# Refining a three-helix minibinder against an HPr domain

The target is an HPr domain-containing protein from Exiguobacterium, and the sequence used here may be one domain of it. HPr proteins are best known as small phosphate carriers in bacterial sugar uptake.

Target sequence: MEKTYHVTVERGFATLLTRCAHFALAHNVVIRLDSFRLEPTPEALVEALALPIGTHTELRLTVNDDSTVDEFERFLSTYQL

The binder is a 79-residue minibinder built from three helices.

Starting design: SEEEIIDILEELFNELDDAAEEIWEEYKDKPEGDEKAIKAKAKKKAKEILKKYEKKLGGDSEKTEEIFYKHMMSVIKNQ

Backbone model:
Amino acid sequence: MEKTYHVTVERGFATLLTRCAHFALAHNVVIRLDSFRLEPTPEALVEALALPIGTHTELRLTVNDDSTVDEFERFLSTYQL
Amino acid sequence: SEEEIIDILEELFNELDDAAEEIWEEYKDKPEGDEKAIKAKAKKKAKEILKKYEKKLGGDSEKTEEIFYKHMMSVIKNQ
Repeated sequence: MEKTYHVTVERGFATLLTRCAHFALAHNVVIRLDSFRLEPTPEALVEALALPIGTHTELRLTVNDDSTVDEFERFLSTYQL
Repeated sequence: SEEEIIDILEELFNELDDAAEEIWEEYKDKPEGDEKAIKAKAKKKAKEILKKYEKKLGGDSEKTEEIFYKHMMSVIKNQ
């Protein structure tokens, strides 16, 4: 299943990106920022920093179970609050 | 390892944000007209941070430096 989360680029977005990359590795799932996959590579993560603060974008989680969704949503709430 | 790469990038990105905040703190109470100095410091710091991490990054260093600089300026402008 795929879940979509609307996020705004703000101070702390870099931490959001690196934590999303960790989450994807730990759970063996795919996370996309807008159209591209957040891979554990310098190229992917540095490219995401090109988004200016204030940009409205999307995180998309591709996952097979609800408990992983619940963990991801709990994690997201800590960065957007 | 992949986890190590992510951790290194997190450190790098935090250094960019901290450096941008320091530049803003230095200039926030000064008259308009300091924009050239702010840009020069951001460009210099972006290059310094890239050089510190360049062996671990790979890729196109000119593009990476520009992304670092623009990110720092985005942080400064949104204070």

Everything reported here about structure or binding was computed by a model; nothing was measured at the bench.

In the starting design, helices 1 and 3 of the binder do most of the work. On helix 1, I6 sits against the target's T18, A21, H22 and P40, while L9 covers P42 and L45. F13 reaches a greasy patch formed by A14, T18, L45, V46 and L49. E21, further along, forms a salt bridge with the target's R11. On helix 3, K63 pairs with E47, I67 and F68 rest on the patch around V46, and S74 hydrogen-bonds to the backbone of I53. Helix 2 contributes little beyond L57, which touches P42.

Each trial below changed one or two residues of the working design, the best version so far.

## Trial 1: E2→D

E2 lies at the start of helix 1, against the target's L25 and P40. Its replacement with aspartate left predicted binding about level, so the working design stayed as it was. D2 kept both contacts. The likely reason is that the two side chains carry the same charge and differ only modestly in length.

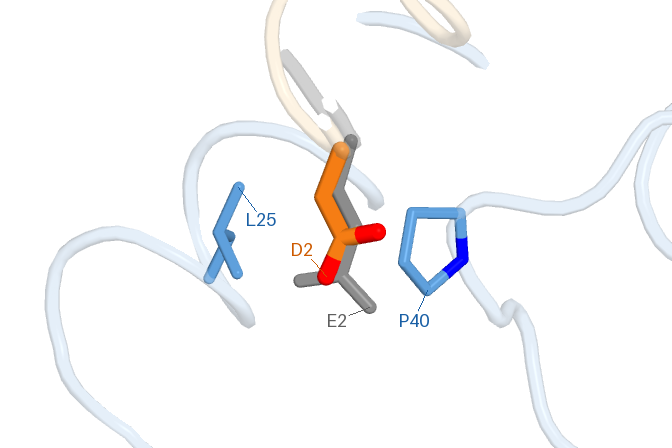
Close-up of E2→D, with the old side chain in gray, the new one in orange and the target's L25 and P40 in blue. Throughout, dashed lines are the polar contacts of just the one model drawn; the description keeps to bonds found in a majority of the models.

## Trial 2: I6→T and K63→F

One replacement fell in the middle of helix 1, the other on helix 3. Together they were predicted to diminish binding, and neither was kept. I6 had packed on T18, A21, H22 and P40; T6 made only slight contact with three of these and none with A21. F63 gave up the salt bridge with E47 but gained packing on P42, V46 and L49. The smaller, more polar threonine probably filled the site at position 6 poorly, though the pair cannot be separated.

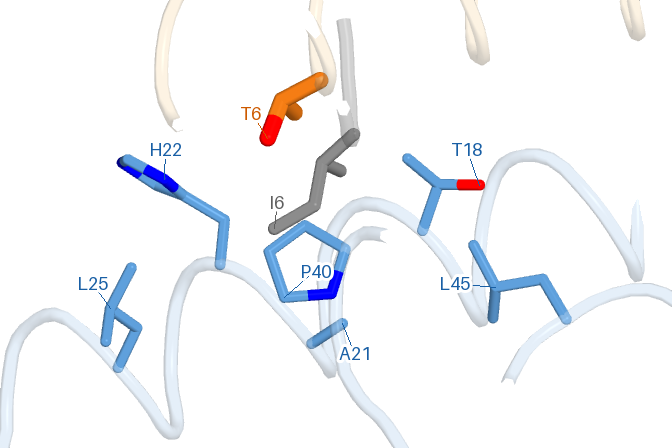
Close-up of I6→T beside the target's T18, A21, H22, L25, P40 and L45.

## Trial 3: G59→H

G59 sits in the loop between helices 2 and 3, at the edge of the interface near the target's E43. Histidine in its place made no real difference to predicted binding, and the glycine stayed. H59 did pack on P42 and E43, where glycine had offered almost nothing. The contacts don't explain why this extra surface brought no benefit.

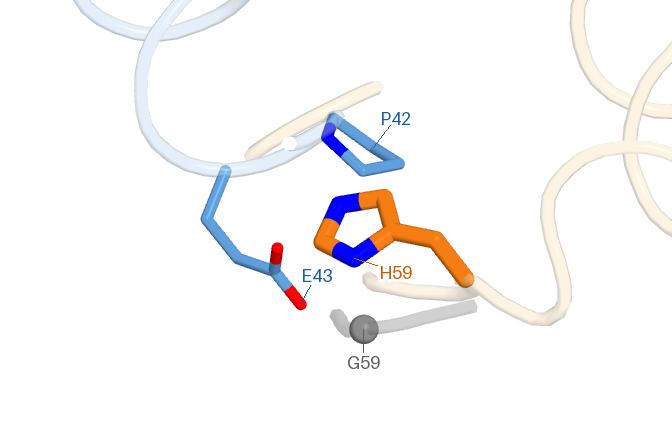
Close-up of G59→H beside the target's P42 and E43.

## Trial 4: K63→R

K63, on helix 3, held a salt bridge with the target's E47. Swapping it for arginine was a predicted gain, and R63 was carried forward. The salt bridge remained, and R63 also packed against E47, while nearby T64 and I67 picked up contacts with V46 and E47. Arginine keeps the positive charge on a larger head group, which may be why it suits this acidic residue better.

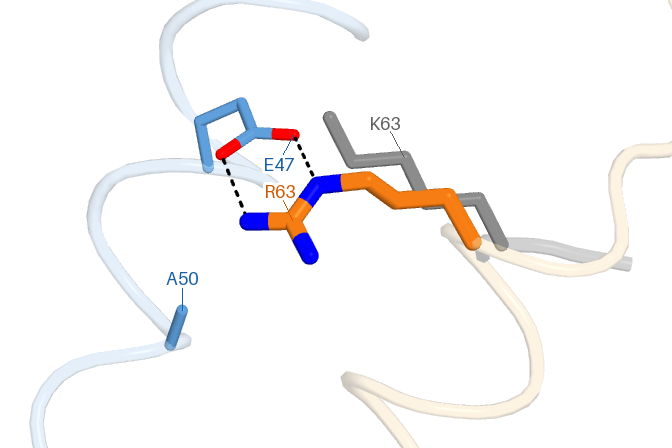
Close-up of K63→R beside the target's E47 and A50.

## Trial 5: K56→Q and Q79→E

K56 is on helix 2, close to the target's P42 but hardly in contact; Q79 is the last residue of the chain, near R11. With both replaced, predicted binding held steady, and the working design was unchanged. E79 formed a salt bridge with R11, as opposite charges can, while L57 lost its contact with P42. Those changes may have offset each other, but the trial doesn't show it.

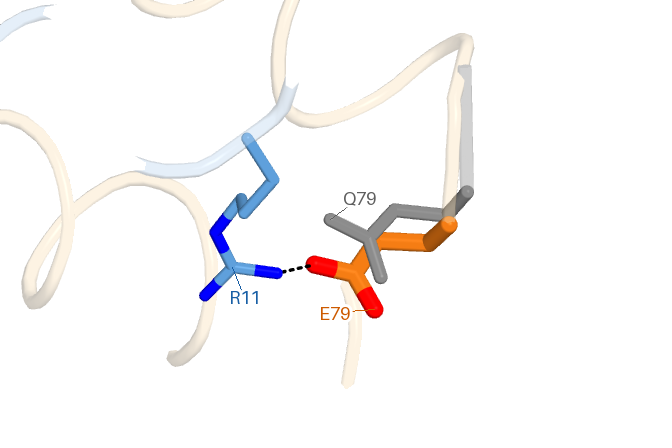
Close-up of Q79→E beside the target's R11.

## Trial 6: E21→Q and L57→M

This pair joined the far end of helix 1 to helix 2. The prediction barely moved, and neither replacement was adopted. Q21 hydrogen-bonded to R11, where E21 had been making little contact in the working design. M57 stayed on P42, as the leucine had, and Y53 gained packing on P42 and V46. Methionine is about as greasy as leucine, which fits the retained contact.

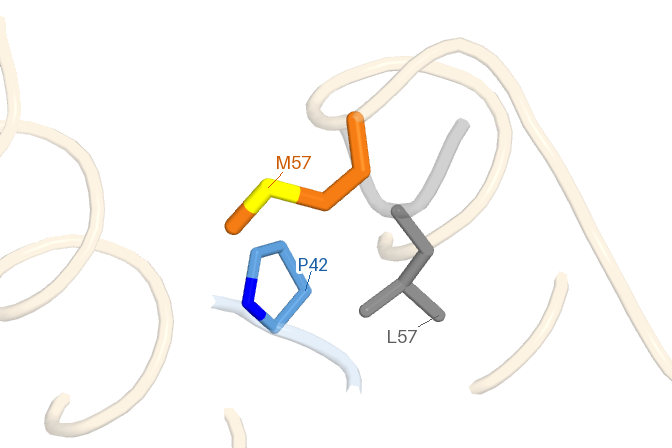
Close-up of L57→M beside the target's P42.

## Trial 7: E10→Y and L57→V

E10 faces the target from the middle of helix 1, packing on T18 and forming a salt bridge with R19. Tyrosine there, together with valine at position 57, was predicted to diminish binding, so both were dropped. Y10 packed on T15 and T18 but had no charge to offer R19. V57, a smaller side chain, made only light contact with P42. Losing the charge pair is a plausible cause, but the second replacement may share the blame.

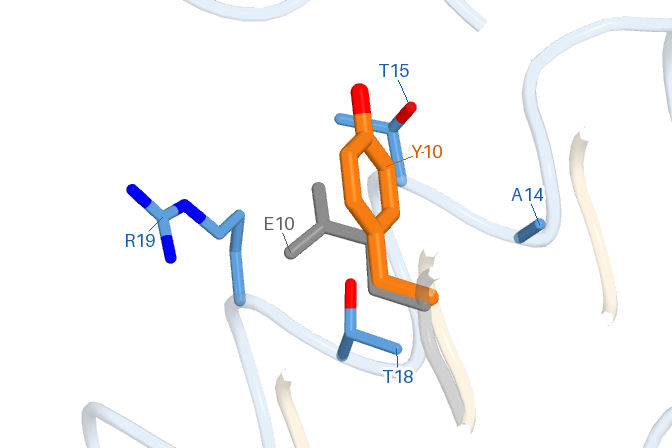
Close-up of E10→Y beside the target's A14, T15, T18 and R19.

## Trial 8: D17→Q and E21→D

Both positions lie toward the end of helix 1, near the target's R11. Changing them together had no clear effect on predicted binding, and the originals remained. Q17 packed on R11, and D21 formed a salt bridge with it; before, neither residue had engaged R11 in the working design. Aspartate can pair with arginine just as glutamate can, yet the added contacts brought no visible advantage.

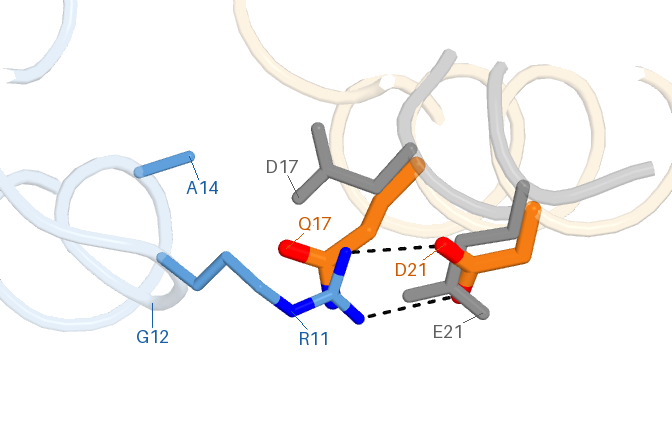
Close-up of D17→Q and E21→D beside the target's R11, G12 and A14.

## Trial 9: E2→Q and I6→F

Here the start of helix 1 and its central position 6 changed together. The result was a predicted gain, and both replacements joined the working design. Q2 kept its contact with L25 and hydrogen-bonded to the backbone of P40. F6 held every contact that I6 had made, with T18, A21, H22, L25 and P40, and added L45. Nearby, E3 gained a hydrogen bond to H22 while D7 lost one. The larger aromatic ring probably covers more of this greasy pocket, though this trial alone can't divide the credit.

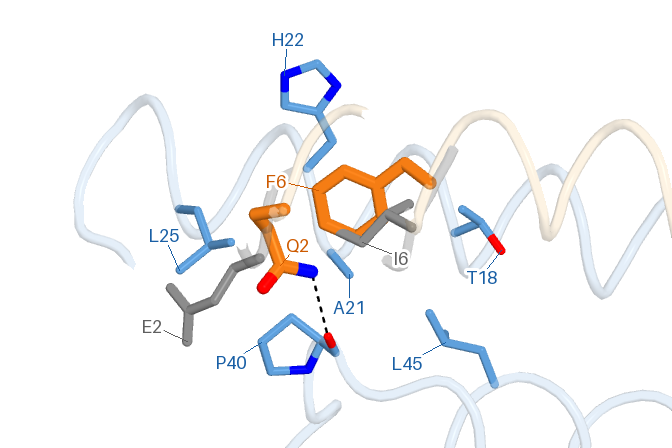
Close-up of I6→F and E2→Q beside the target's T18, A21, H22, L25, P40 and L45.

## Trial 10: F6→I and E21→M

This trial returned position 6 to isoleucine and put methionine at position 21. It was a predicted loss, and the working design kept F6 and E21. I6 no longer reached L45, and M21 packed on R11 without the salt bridge that E21 had formed. E3's hydrogen bond to H22 also disappeared. The smaller side chain at position 6 may cover the pocket less well, but two changes were in play.

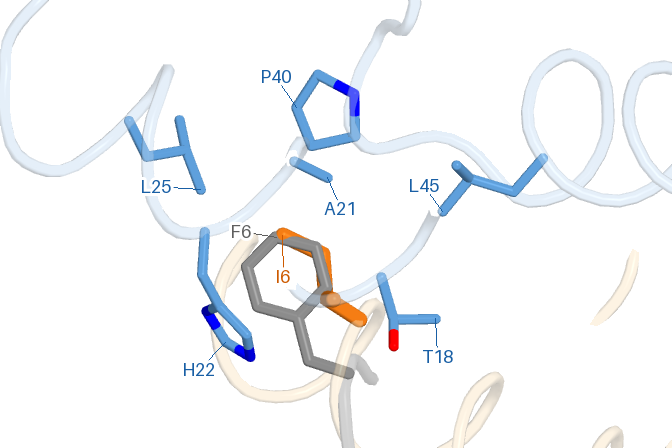
Close-up of F6→I beside the target's T18, A21, H22, L25, P40 and L45.

## Trial 11: F6→I and L9→V

Two greasy residues on helix 1 were each swapped for another greasy one. Binding was predicted to fall sharply, and both were rejected. I6 lost L25 and L45, while V9 still touched P42 and L45, as L9 had. Q2 also lost its hydrogen bond to the backbone of P40. Both new side chains are smaller, so a less well-filled interface is a reasonable inference.

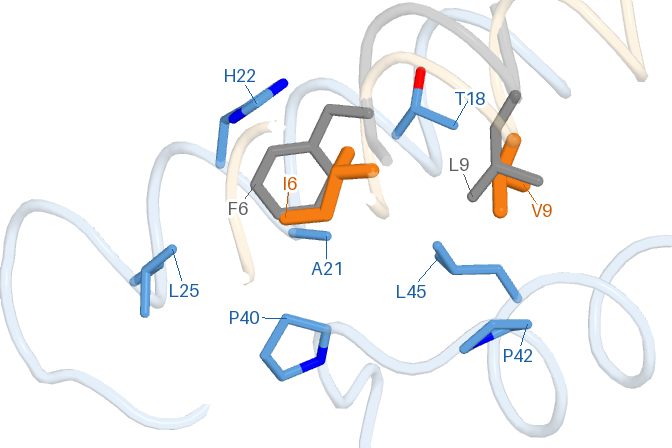
Close-up of F6→I and L9→V beside the target's T18, A21, H22, L25, P40, P42 and L45.

## Trial 12: I5→Q and H71→F

I5 rests on the target's P42 from helix 1; H71, on helix 3, packs on L49 and hydrogen-bonds to its backbone. Replacing both brought a large predicted loss, and the working design stood. Q5 still met P42, and F71 still packed on L49, but the hydrogen bond was gone, since phenylalanine's side chain cannot form one. F13 also lost L45 and V46. Which replacement did more harm is unresolved.

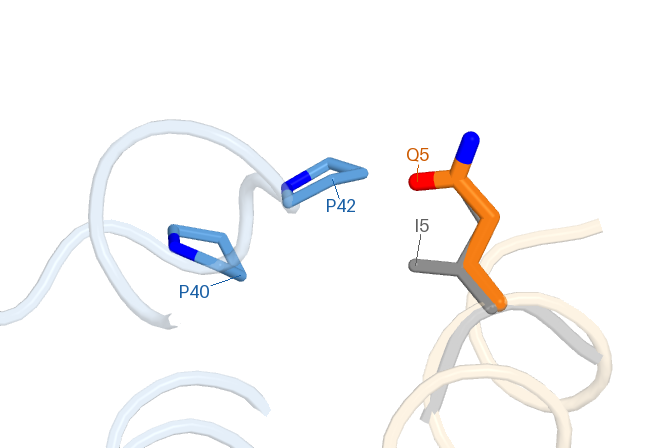
Close-up of I5→Q beside the target's P40 and P42.

## Trial 13: G59→A and F68→L

The loop glycine became alanine, and F68 on helix 3 became leucine. Predicted binding dropped heavily, and neither change was retained. F68 had packed on L49; L68 made no lasting contact with the target, nor did A59. The hydrogen bonds from Q2 to P40's backbone and from E3 to H22 were lost too. Leucine lacks the aromatic ring and may be too small to reach L49, though the trial doesn't isolate it.

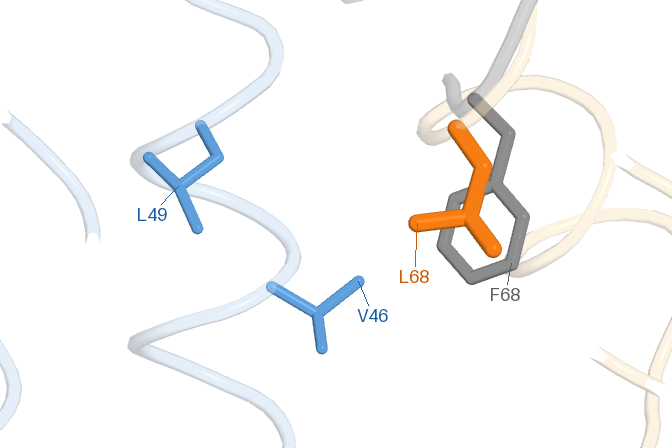
Close-up of F68→L beside the target's V46 and L49.

## Trial 14: E3→L and D17→Y

E3 hydrogen-bonded to the target's H22, and D17 formed a salt bridge with R11. With leucine and tyrosine in their places, the model expected much weaker binding, so both originals stayed. L3 and Y17 still packed on H22 and R11, but the polar links were gone. Neither new side chain carries the negative charge it replaced, which may be what hurt.

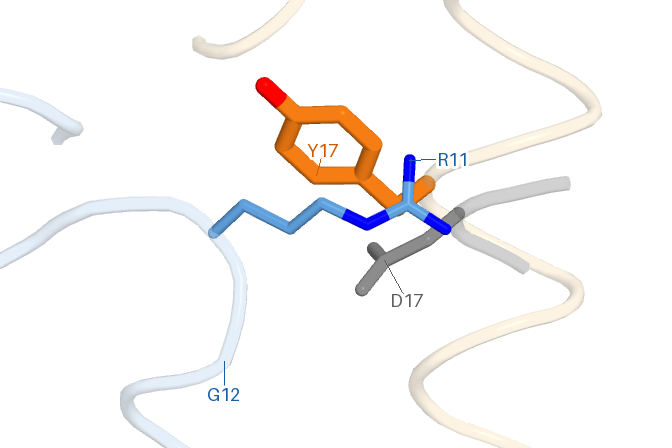
Close-up of D17→Y beside the target's R11 and G12.

## Trial 15: E10→T and S74→V

E10 now packed on T15, T18 and R19 and kept its salt bridge with R19, while S74 hydrogen-bonded to the backbone of I53. Replacing the two produced a severe predicted loss, and they were discarded. The model did not settle on a reliable placement for the changed binder, so there are no new contacts to interpret. Threonine cannot supply glutamate's charge, and valine's side chain cannot hydrogen-bond; either could have contributed.

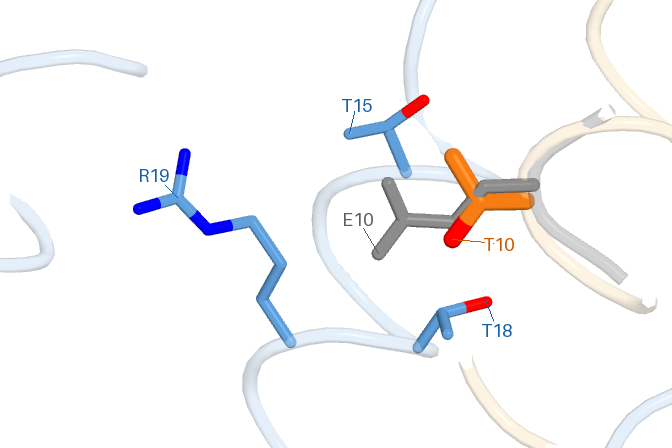
Close-up of E10→T beside the target's T15, T18 and R19.

## Trial 16: E21→M

This single replacement removed a negative charge beside R11. Predicted binding stayed about where it was, and E21 was kept. M21 packed on R11, but the salt bridges from E21, D17 and D18 were all absent. Packing by methionine's long side chain may have made up for some of that; the contacts don't settle it.

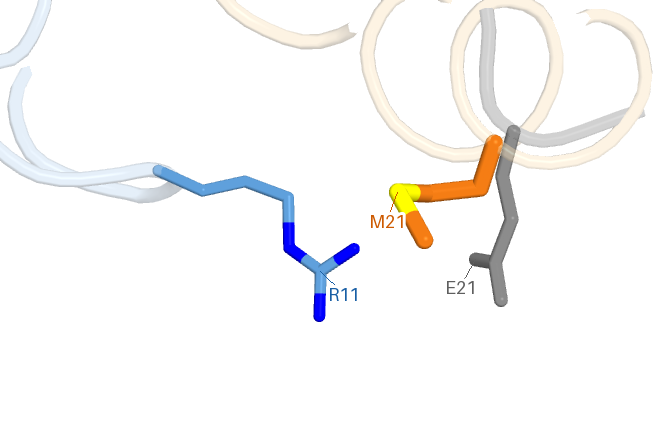
Close-up of E21→M beside the target's R11.

## Trial 17: F13→L and D18→T

F13 lay on A14, L45, V46 and L49, and D18 formed a salt bridge with R11. The double replacement was predicted to diminish binding greatly, leaving the working design as it was. L13 held on to A14 and L49 but lost L45 and V46, and T18 on the binder had no stable contact with the target. The smaller leucine probably covers less of the patch, although the lost charge may also matter.

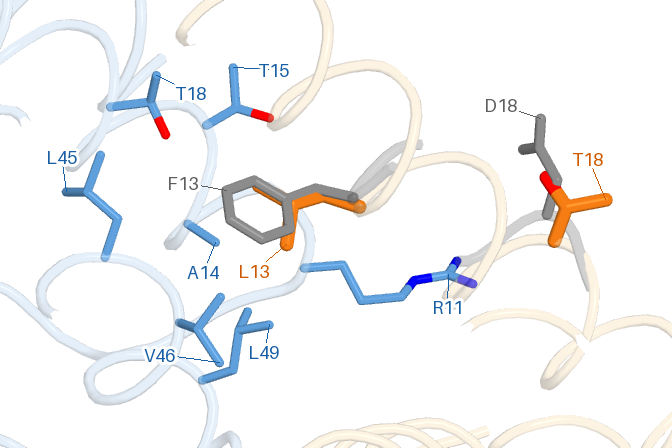
Close-up of F13→L and D18→T beside the target's R11, A14, T15, T18, L45, V46 and L49.

## Trial 18: S74→D and V75→I

These neighbors sit near the end of helix 3, facing the target's I53 and R11. Changing them together was predicted to boost binding, and both were carried forward. D74 kept the hydrogen bond to the backbone of I53 and added packing on that residue. I75 packed on R11, where V75 had only brushed I53. Isoleucine's extra bulk may help it make contact, but the credit belongs to the pair.

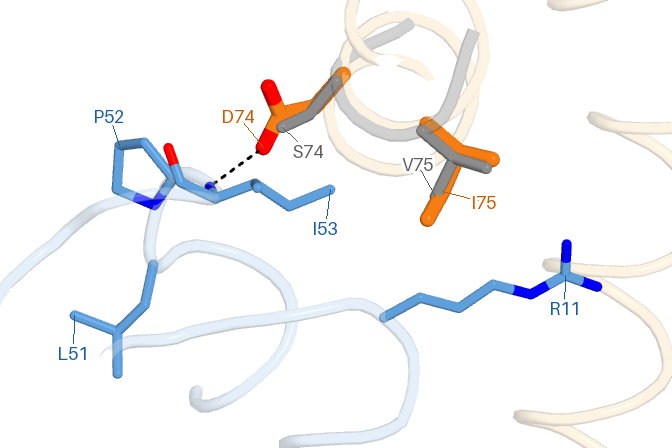
Close-up of S74→D and V75→I beside the target's R11, L51, P52 and I53.

## Trial 19: E10→R and L16→Y

Arginine replaced the glutamate that paired with the target's R19, and tyrosine replaced L16, which lay near L49 with little contact. The predicted loss was large, and the working design was left alone. Again the model gave no dependable placement, so the new contacts can't be read. Two positive charges facing each other at R19 would be expected to repel, which may explain part of the result.

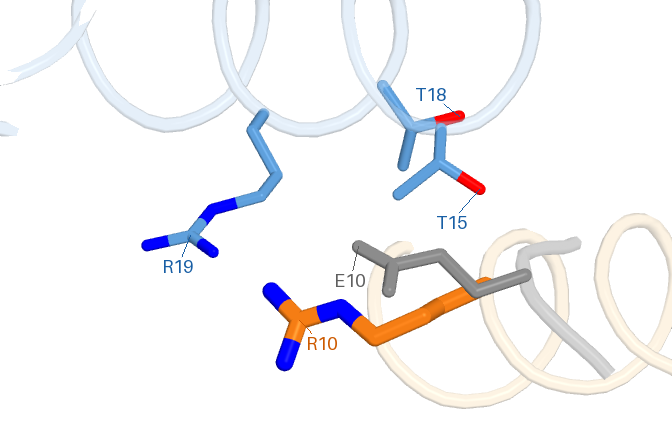
Close-up of E10→R beside the target's T15, T18 and R19.

## The best design

The version left standing after Trial 18 is the overall best, with a large predicted gain over the start. It differs at five positions: Q2, F6, R63, D74 and I75.

Final design: SQEEIFDILEELFNELDDAAEEIWEEYKDKPEGDEKAIKAKAKKKAKEILKKYEKKLGGDSERTEEIFYKHMMDIIKNQ

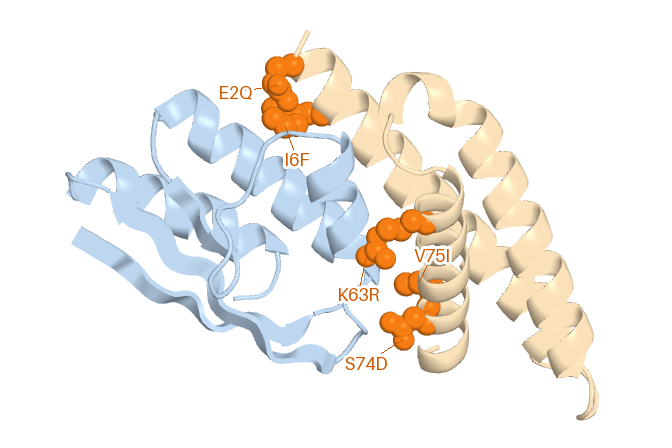
The whole final complex, with the target in pale blue, the binder in pale orange and the side chains that differ from the start as orange spheres.

## What this target wants from a binder

The predictions favor a large, greasy face on helix 1. Position 6 has the clearest case: phenylalanine outdid isoleucine when paired with E21→M, a change that was neutral by itself. Threonine also appeared in a losing pair there. Leucine at 9 and phenylalanine at 13 look worth keeping, as does F68 on helix 3, but their smaller substitutes were tested only alongside other changes.

Charge matters more at some positions than others. At 63, arginine facing E47 is the best-supported choice, because it won as a single replacement. At 10, glutamate suits R19: tyrosine, threonine and arginine all appeared in losing pairs. Near R11, position 21 is forgiving, even of methionine, so an extra salt bridge there is no guarantee of a better prediction. D17 and D18 are sensible to keep, with less certainty.

For hydrogen bonds, the predictions favor Q2 reaching the backbone of P40, H71 that of L49 and D74 that of I53, with I75 packing on R11 beside it. The evidence for each comes from paired changes. What to avoid, then, is shrinking the greasy contacts, placing positive charge against R19, or giving up several polar links at once. The loop at 59 and the edge at 56 and 79 offered little: new contacts there did not improve the prediction.